Picture the patch of target that this binder covers: one exposed face of a beta sheet plus the loops beside it, crowded with positively charged side chains, with a few histidines, some acids and a small greasy spot among them. The target is an SRPBCC domain-containing protein from Actinomycetes, and the binder is a nanobody. Everything here, structures and outcomes alike, is computed; no assay has tested any of it.

The target's sequence: MSDTQQAEVVEGQADTVEVTALLTHDINHVWHVLTTNDGAAAFLGEGATLGSKGEHWRAADGSHGVWRSYHPMEQVRVSWHASEDAPRSIVDLHLAPAGEQTSVTVRHEPVDDSAGMSARWRAALDRIDALAGD

The starting nanobody's sequence: QVQLVESGGGLVQAGGSLRLSCAASGFTLSDYDAAWYRQAPGKEREWVAAIEPDGSSTRYADSVKGRFTISRDNAKNTVYLQMNSLKPEDTAVYYCNVWNDGEDSRLEEYWGQGTQVTVSA

The predicted pose of the binder on its target:
């Protein structure tokens, strides 16, 4: 095994999870969907509700955090804790136009369980996609 | 070397008023979102109010809407909470929190130590 670069770069430091989906809706529609209570639940999990900057959110699985920024048609940022006493991390949901569609990217950093968090955010993007189709 | 210091708490009769201050030193507050939170004994900390960095927009928890006003004076590096028509249910330690979006999913945030507000019946 001679590829020291892979072992050194990825797993020895704090991990970043980044997942992207292409939604078949324009960016204004996707933003509108995301900035509702149903959109908040689709993004963060059942139980989460949309809030003002600084407002707390909490999902049924015990994850929680604070709504930190809204940049219309560009970005939503929350702080994120896996459980009551878990350390803080940051989750960004970023939108970009992709022709008449929308590219939605979730970035989460730092993450201890990259595979688990990748699966979580993939599922969230699937829920957002489904919600946008309604 | 960053500090946020809340002041202005105290004992007040129901129906009275208090003005809380949150003074920043070691950094420029005008680049930061600001919010007030409160925590009563045995309860979780709850959000009270928030204000945009330039003061252009404010938001309030339903329980304080119409009674409390958040404001800021960026020239004085200070955020305020004017609390009117105080009720015993407003008794809590009040905390100031400020934050700025950093690059690459970084969040720069600071908390004050808190100031006690006690509202007697």
């Amino acid at each position: 095994m001679s590829d020291t670069q892979q072992a050194e770069v990825v797993e020895g430091q704090a991990d970043t999870v980044e997942v992207t989906a292409l939604l078949t809706h324009d960016i204004n529609h996707v933003w509108h969907v995301l900035t509702t209570n149903d959109g908040a639940a689709a993004f963060l999990g059942e139980g989460a509700t949309l809030g003002s900057k600084g407002e707390h959110w909490r999902a049924a699985d015990g994850s929680h955090g604070v709504w930190r920024s809204y940049h219309p048609m560009e970005q939503v940022r929350v702080s994120w804790h896996a459980s009551e006493d878990a350390p803080r991390s940051i989750v960004d949901l970023h939108l970009a136009p992709a022709g008449e569609q929308t590219s939605v990217t979730v970035r989460h950093e730092p993450v201890d369980d990259s595979a688990g968090m990748s699966a979580r955010w993939r599922a969230a993007l699937d829920r957002i996609d489904a919600l946008a189709g309604d | 070397q960053v500090q946020l210091v809340e002041s202005g708490g105290g004992l007040v009769q129901a129906g009275g008023s208090l003005r809380l201050s949150c003074a920043a030193s070691g950094f420029t507050l005008s680049d930061y979102d600001a919010a007030w939170y409160r925590q009563a004994p045995g309860k979780e900390r709850e959000w009270v109010a928030a204000i945009e960095p330039d003061g252009s927009s404010t938001r309030y928890a339903d329980s304080v809407k119409g009674r409390f006003t958040i404001s800021r004076d960026n020239a004085k590096n200070t955020v305020y909470l004017q609390m009117n028509s105080l009720k015993p249910e407003d008794t809590a330690v009040y905390y100031c929190n400020v934050w700025n979006d950093g690059e690459d999913s970084r969040l720069e945030e600071y908390w004050g130590q808190g100031t006690q507000v006690t509202v007697s019946a």

In the starting model, the nanobody's Asp33 and Glu52 form salt bridges with the target's Lys53. Arg59 packs against Ser52. The long CDR3 loop does most of the remaining work: Trp99 lies over Lys53, Gly54 and Arg68, Leu107 sits on Arg68 and Ile90, and Glu109 pairs with Arg68 and Arg88. From the framework, Tyr37 and Trp47 add contacts around Gly54. Each variant below is compared with the reference, meaning the best design so far.

## Variant 1: position 109

The substitution is tyrosine in place of Glu109, at the end of CDR3. The glutamate makes salt bridges with the target's Arg68 and Arg88.

This variant ranks far worse in the predictions, and the reference stays. The model no longer settles on a clear placement for the binder. A likely reason is charge: tyrosine is neutral and can't pair with two arginines.

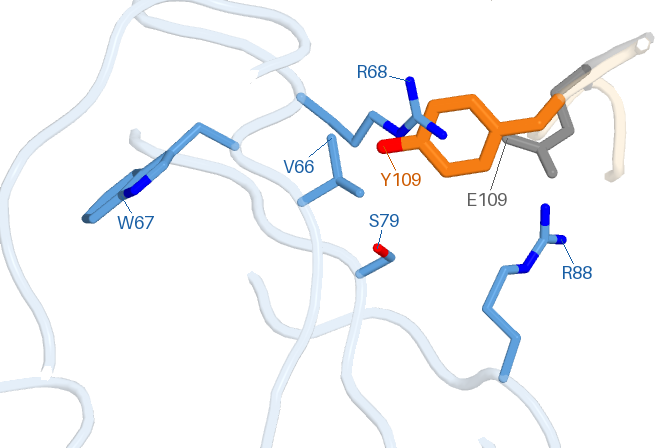
With the old side chain in gray, the new one in orange and the target in blue, tyrosine in place of Glu109 is laid onto the earlier pose near Arg68 and Arg88. Only one of the repeated predictions is pictured each time, with dashes for its possible hydrogen bonds; the text counts only contacts that most of the models share.

## Variant 2: positions 105 and 107

Two substitutions come together in CDR3: glutamate in place of Ser105 and isoleucine in place of Leu107. Ser105 touches the target's Ile90 and hydrogen-bonds to Asp92 and Arg107. Leu107 packs on Arg68 and Ile90, and its backbone hydrogen-bonds to Arg88.

The predicted effect is strongly negative, so the reference is unchanged. Neither new residue gets a reliable position in the model. Glutamate may be repelled by the target's Asp92, but the pair can't be separated here.

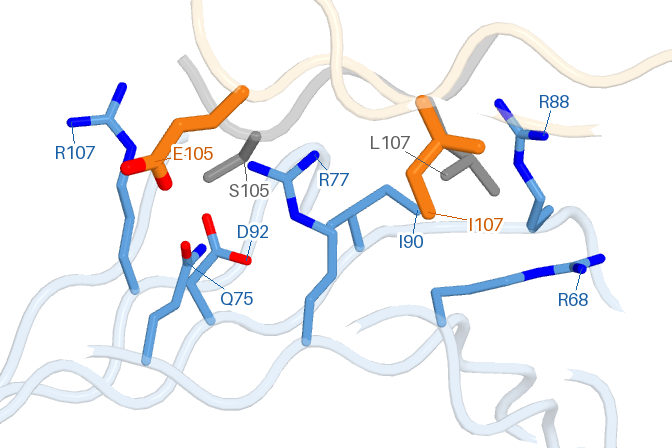
Glutamate in place of Ser105 and isoleucine in place of Leu107, laid onto the earlier pose beside the target's Ile90, Asp92 and Arg88.

## Variant 3: position 109 again

Now aspartate in place of Glu109. The acid stays, one carbon shorter, facing the same two target arginines.

Predicted affinity is about level with the reference, which is kept. Asp109 holds both salt bridges and also packs on Arg88. Elsewhere, Tyr37 and Trp47 each give up a contact while other CDR3 residues gain some. The likely lesson is that the negative charge matters more here than the exact length.

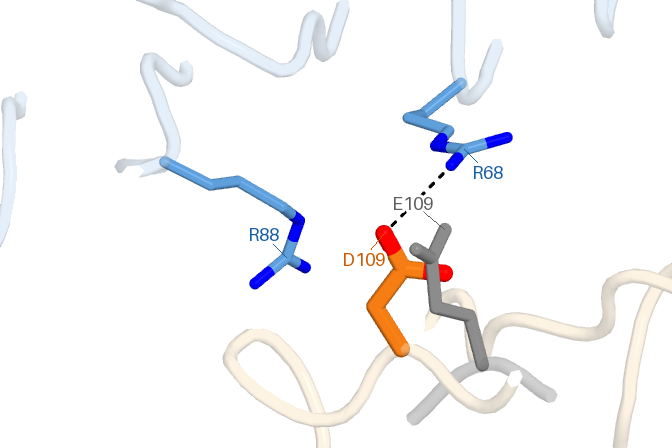
Aspartate in place of Glu109, with the target's Arg68 and Arg88.

## Variant 4: positions 97 and 99

This one pairs glutamine in place of Asn97 with aspartate in place of Trp99. Asn97 hydrogen-bonds to the target's Arg68. Trp99 packs on Lys53, Gly54 and Arg68, and its side chain hydrogen-bonds to the backbone of Arg68.

The variant scores far below the reference, which stays in place. The predicted binding arrangement becomes uncertain. Aspartate brings a negative charge to a positive area, yet it lacks tryptophan's broad aromatic surface, and that may be the larger loss. Glutamine's share is unknown.

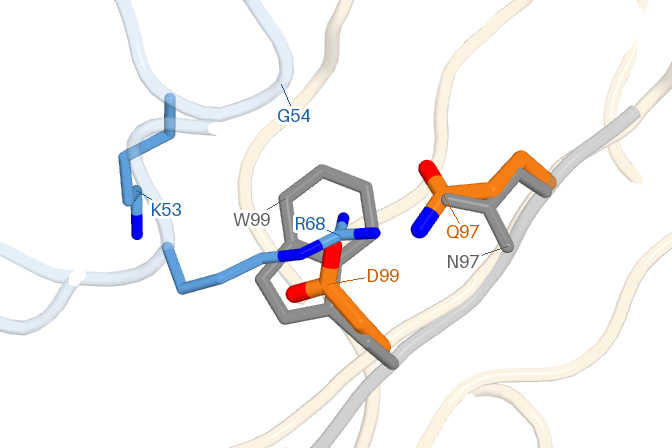
Glutamine in place of Asn97 and aspartate in place of Trp99, laid onto the earlier pose near the target's Lys53, Gly54 and Arg68.

## Variant 5: positions 105 and 107 again

Here we have threonine in place of Ser105 and asparagine in place of Leu107. The old contacts are those of variant 2: Ser105 with Ile90, Asp92 and Arg107, and Leu107 with Arg68, Ile90 and Arg88.

There is no real change in predicted affinity, and the reference carries on. Thr105 has no lasting contact with the target. Asn107 keeps the backbone hydrogen bond to Arg88 but loses the packing. The contacts alone would suggest a poorer variant, so they don't explain the tie.

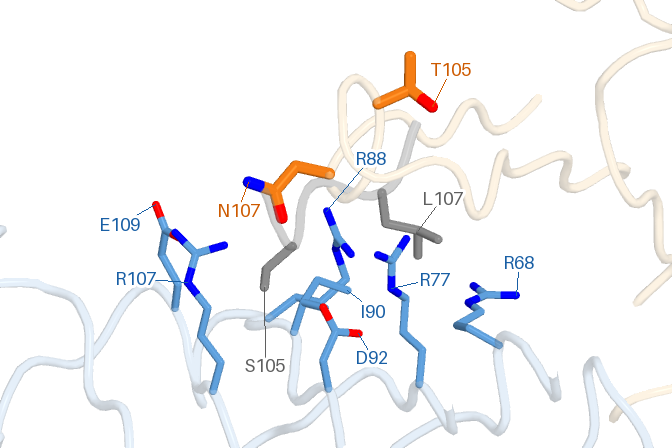
Threonine in place of Ser105 and asparagine in place of Leu107, near the target's Arg88, Ile90 and Asp92.

## Variant 6: positions 59 and 99

Threonine in place of Arg59, in CDR2, joins leucine in place of Trp99. Arg59 packs on the target's Ser52; Trp99 covers Lys53, Gly54 and Arg68.

This variant is predicted to bind far worse, and the reference holds. Again the model can't place the binder with confidence. Leucine is greasy but not aromatic, and smaller than tryptophan, which may leave the patch poorly covered. The threonine may contribute too.

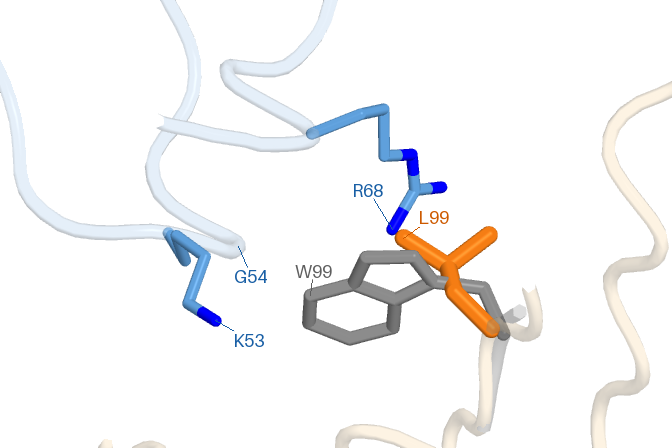
Leucine in place of Trp99, laid onto the earlier pose over the target's Lys53, Gly54 and Arg68.

## Variant 7: position 59 alone

Lysine in place of Arg59 is the only substitution. It keeps the positive charge, and the old residue's one listed contact is packing on Ser52.

The variant ranks better in the predictions and becomes the new reference. Lys59 makes the same contact with Ser52 as arginine did, so the contacts don't show where the gain comes from.

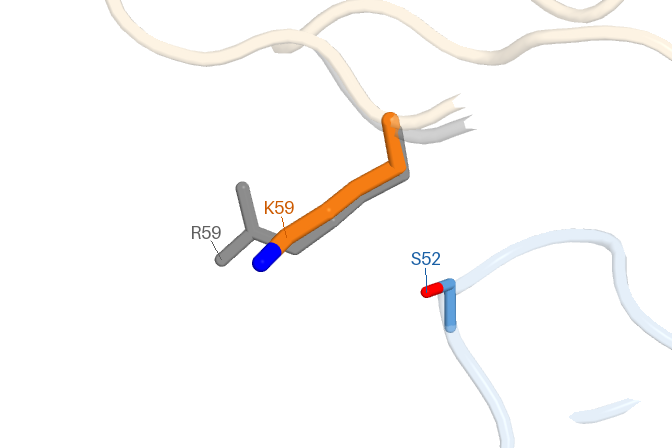
Lysine in place of Arg59, beside the target's Ser52.

## Variant 8: positions 99 and 106

With Lys59 carried forward, we try glutamine in place of Trp99 and isoleucine in place of Arg106. Trp99 has its usual contacts with Lys53, Gly54 and Arg68. Arg106 offers a backbone hydrogen bond to the target's Arg77.

Predicted affinity is far lower, so the reference remains. No dependable interface emerges. Glutamine is polar but has no aromatic ring, which fits a loss at position 99, though isoleucine could share the blame.

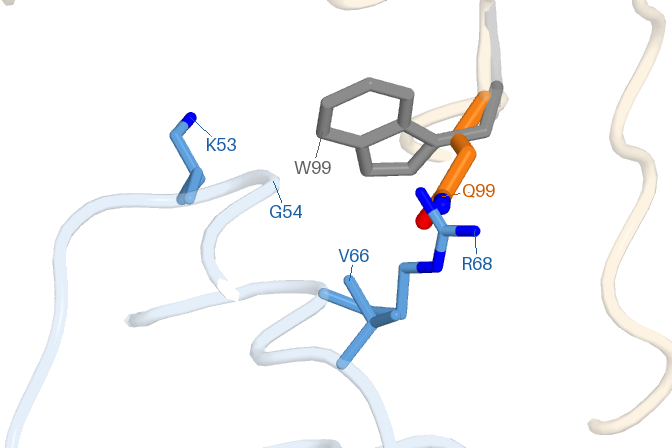
Glutamine in place of Trp99, laid onto the earlier pose near the target's Lys53, Gly54 and Arg68.

## Variant 9: positions 101 and 105

The substitutions are serine in place of Asp101 and threonine in place of Ser105. Asp101 hydrogen-bonds to the target's Ser69 and His71 and packs on Arg77. Ser105 touches Ile90 and hydrogen-bonds to Asp92.

The predicted effect is positive, and this variant becomes the reference. The loop's contacts are rearranged: the backbone of Ser101 bonds to His71 and that of Thr105 to Arg77, while Arg106 loses its own bond to Arg77. Glu103 now reaches His71 and Gln75. Those new contacts may help, but credit can't be divided between the two substitutions.

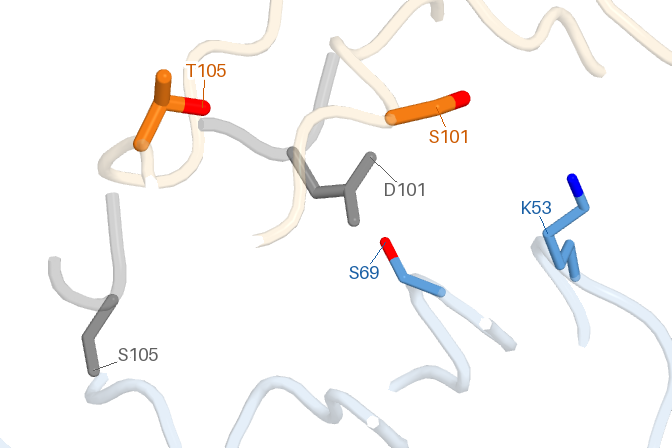
Serine in place of Asp101 and threonine in place of Ser105, with the old binder laid onto the new pose near the target's Lys53 and Ser69.

## Variant 10: positions 59 and 99 again

Leucine in place of Lys59 comes with aspartate in place of Trp99. Lys59 packs on Ser52, and Trp99 still covers Lys53, Gly54 and Arg68.

The variant ranks far worse, and the reference stands. The model loses its grip on how the two proteins meet. Losing the aromatic ring is again a plausible cause, but leucine also removes a positive charge, and the two effects are mixed.

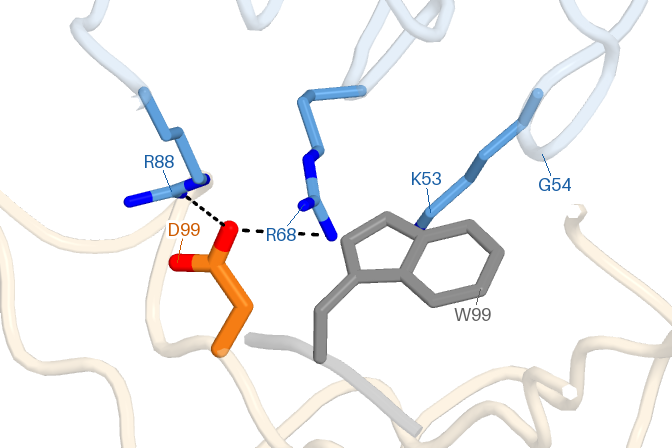
Aspartate in place of Trp99, near the target's Lys53, Gly54, Arg68 and Arg88.

## Variant 11: position 52

A single substitution in CDR2: tyrosine in place of Glu52, which forms a salt bridge with the target's Lys53.

Predicted binding is far worse, and the reference is retained. Tyr52 has no trustworthy placement. Neutral tyrosine can't replace the glutamate's charge pairing with lysine, which is the likely reason.

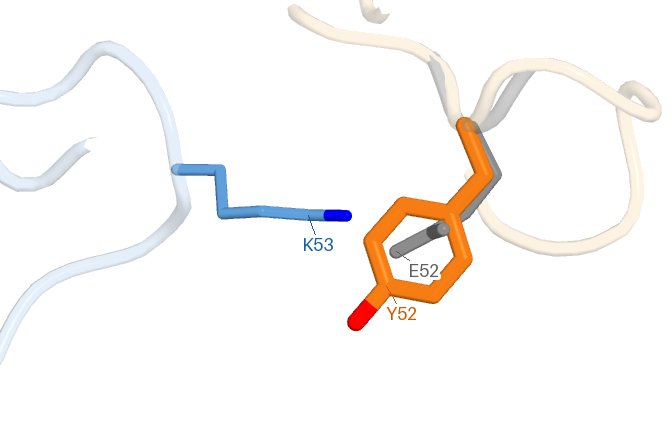
Tyrosine in place of Glu52, laid onto the earlier pose beside the target's Lys53.

## Variant 12: positions 106 and 107

Serine in place of Arg106 is combined with isoleucine in place of Leu107. In the current reference, Arg106 forms a salt bridge with the target's own Glu109, and Leu107 packs on Arg68 and Ile90.

This scores far below the reference, which doesn't change. Ser106 has only a marginal contact with Arg77. Ile107 packs on Arg68, Arg77 and Ile90, one more residue than leucine did. Ser101 loses its bond to His71, and Glu103 its packing on Gln75. These modest shifts don't account for so large a predicted drop.

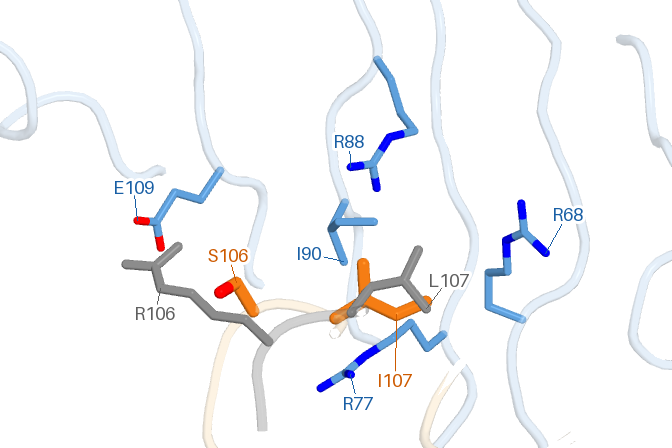
Serine in place of Arg106 and isoleucine in place of Leu107, near the target's Arg68, Arg77, Ile90 and Glu109.

## Variant 13: positions 59 and 99 once more

Arginine in place of Lys59 restores the starting residue, and phenylalanine replaces Trp99. The old contacts are Lys59 on Ser52, and Trp99 on Lys53, Gly54 and Arg68.

The predicted effect is strongly negative, and the reference stays put. The binder's placement is again unclear. Arginine was workable at position 59 in the starting design, so suspicion falls on phenylalanine: it is aromatic, but smaller than tryptophan and unable to hydrogen-bond through its side chain.

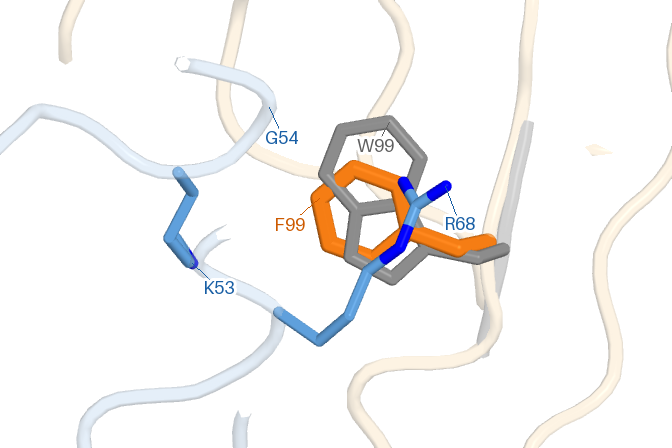
Phenylalanine in place of Trp99, laid onto the earlier pose over the target's Lys53, Gly54 and Arg68.

## Variant 14: positions 97 and 99 again

Histidine in place of Asn97 accompanies phenylalanine in place of Trp99. Asn97 hydrogen-bonds to Arg68, the same target residue that Trp99 packs on and bonds to.

The variant is predicted to bind far worse, and the reference is kept. No convincing contacts form at either position. Phenylalanine's smaller, nonpolar side chain may again fall short, with histidine's part unresolved.

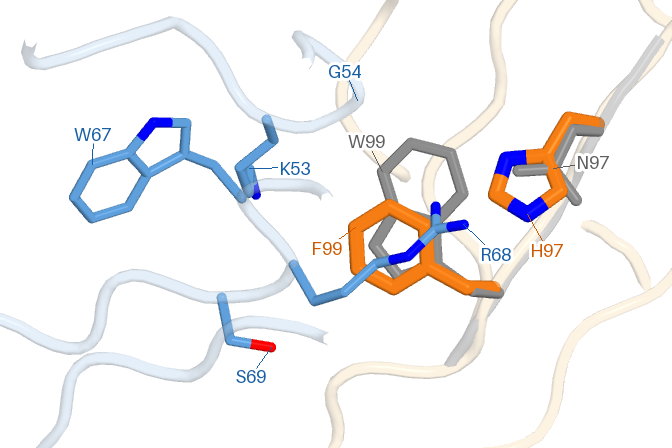
Histidine in place of Asn97 and phenylalanine in place of Trp99, laid onto the earlier pose near the target's Lys53, Gly54 and Arg68.

## Variant 15: position 109 once more

Valine in place of Glu109 is the lone substitution, at the residue that pairs with the target's Arg68 and Arg88.

Predicted affinity falls far below the reference, which remains. The model finds no settled arrangement. As with tyrosine, the likely problem is a missing negative charge opposite two arginines.

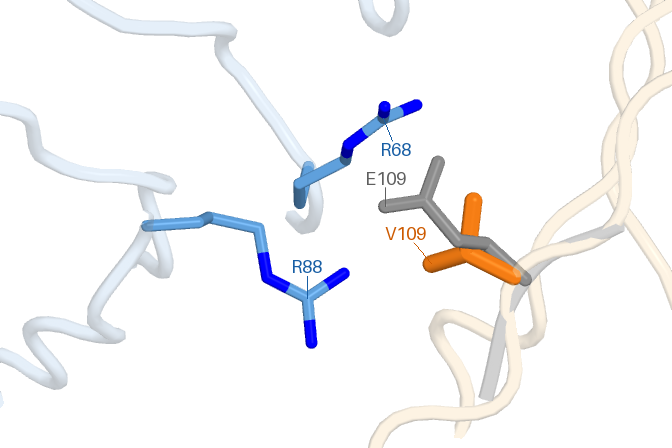
Valine in place of Glu109, laid onto the earlier pose near the target's Arg68 and Arg88.

## Variant 16: positions 99 and 101

Valine in place of Trp99 is paired with glutamine in place of Ser101. Trp99 keeps its familiar contacts, and the backbone of Ser101 hydrogen-bonds to His71.

This ranks far worse, and the reference is untouched. Neither residue is placed reliably. Valine is small and has no ring to cover Lys53 and Arg68, a plausible cause, although the glutamine is untested alone.

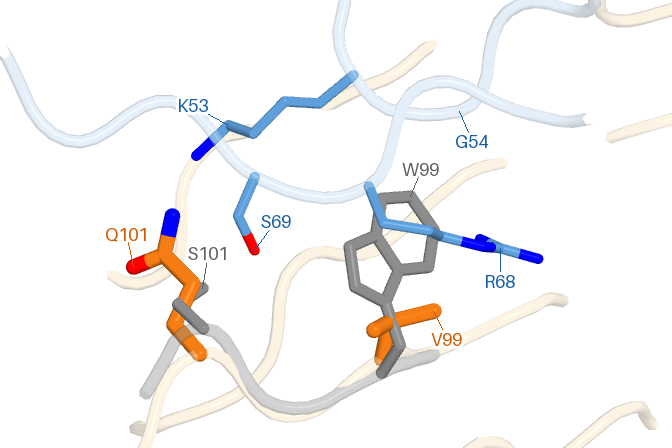
Valine in place of Trp99 and glutamine in place of Ser101, laid onto the earlier pose near the target's Lys53, Gly54, Arg68 and Ser69.

## Variant 17: positions 33 and 97

Tryptophan in place of Asp33, in CDR1, joins glutamate in place of Asn97. Asp33 packs on Lys53 and forms a salt bridge with it; Asn97 hydrogen-bonds to Arg68.

The variant scores far below the reference, which stays. The interface is no longer well defined. Tryptophan gives up the charge pairing with Lys53, a likely cost, but the glutamate may matter as well.

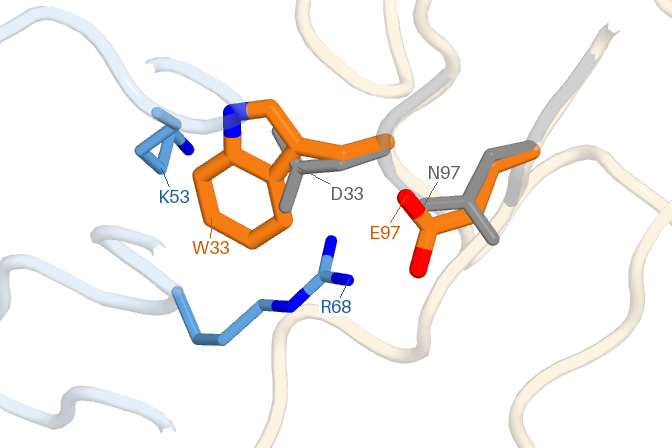
Tryptophan in place of Asp33 and glutamate in place of Asn97, laid onto the earlier pose near the target's Lys53 and Arg68.

## Variant 18: positions 103 and 107

The substitutions are alanine in place of Glu103 and phenylalanine in place of Leu107. Glu103 packs on the target's His71, Glu74 and Gln75, with its negative charge close to that of Glu74. Leu107 packs on Arg68 and Ile90.

The variant ranks better in the predictions and becomes the reference. Ala103 still packs on the same three residues, and its backbone bonds to His71. Phe107 reaches Arg68, Arg77, Arg88 and Ile90. Arg106 loses its salt bridge with the target's Glu109, and Asp104 now sits close to Glu74. Phenylalanine's larger surface may help, but the pair shares the credit.

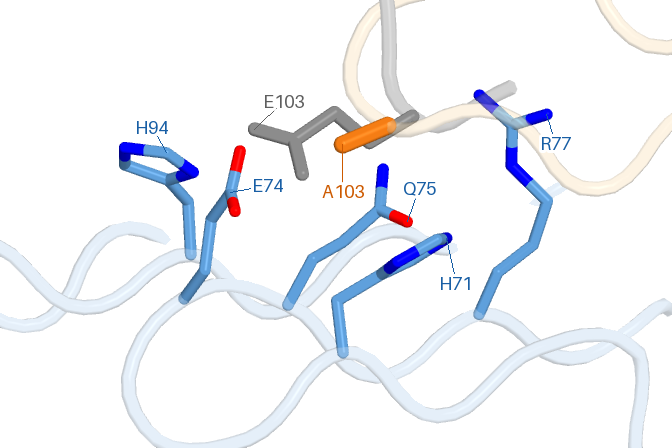
Alanine in place of Glu103, near the target's His71, Glu74, Gln75 and Arg77.

## The best design, and what this target wants

That last variant is the best overall, and its predicted affinity is far higher than the starting design's. It carries Lys59, Ser101, Ala103, Thr105 and Phe107.

The final nanobody's sequence: QVQLVESGGGLVQAGGSLRLSCAASGFTLSDYDAAWYRQAPGKEREWVAAIEPDGSSTKYADSVKGRFTISRDNAKNTVYLQMNSLKPEDTAVYYCNVWNSGADTRFEEYWGQGTQVTVSA

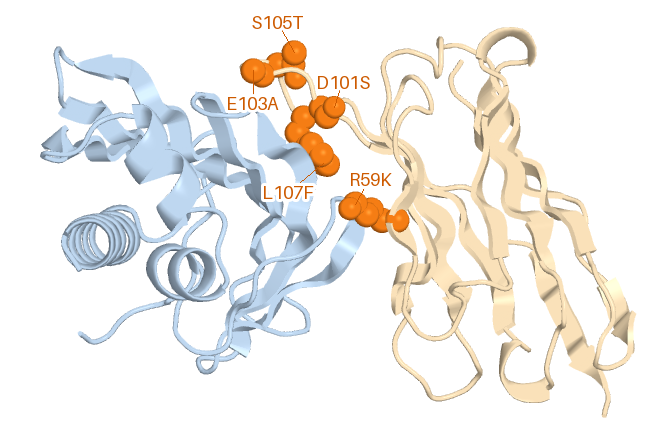
The whole final complex, with the target in pale blue, the binder in pale orange and the side chains that differ from the start as orange spheres.

What do the predictions favor? First, negative charge opposite the target's positive residues. Position 109 gives the clearest case: glutamate and aspartate both serve against Arg68 and Arg88, while tyrosine and valine fare far worse. Glu52 likewise seems to be needed against Lys53, judging by one substitution. Asp33 probably plays a similar part, though it was only changed alongside Asn97.

Second, keep tryptophan at position 99, over Lys53, Gly54 and Arg68. Aspartate, leucine, glutamine, phenylalanine and valine all come with large predicted losses. Each had a partner substitution, so the case is strong but not airtight. Asn97, beside it, is best left alone until it is tested by itself.

Third, position 59 favors lysine over arginine, for reasons the contacts don't reveal. Threonine and leucine appeared there only in poor pairs with a changed Trp99.

Finally, much of CDR3 has room to change. Serine at 101 with threonine at 105, and alanine at 103 with phenylalanine at 107, are favored as pairs. Position 107 also tolerates asparagine in one pair, while isoleucine appears in two poor ones. Avoid adding acids near the target's Asp92 and Glu74: the evidence is only suggestive, but the charge logic is simple. On this surface, then, place acids against the arginines and lysine, and lay a broad aromatic ring between them.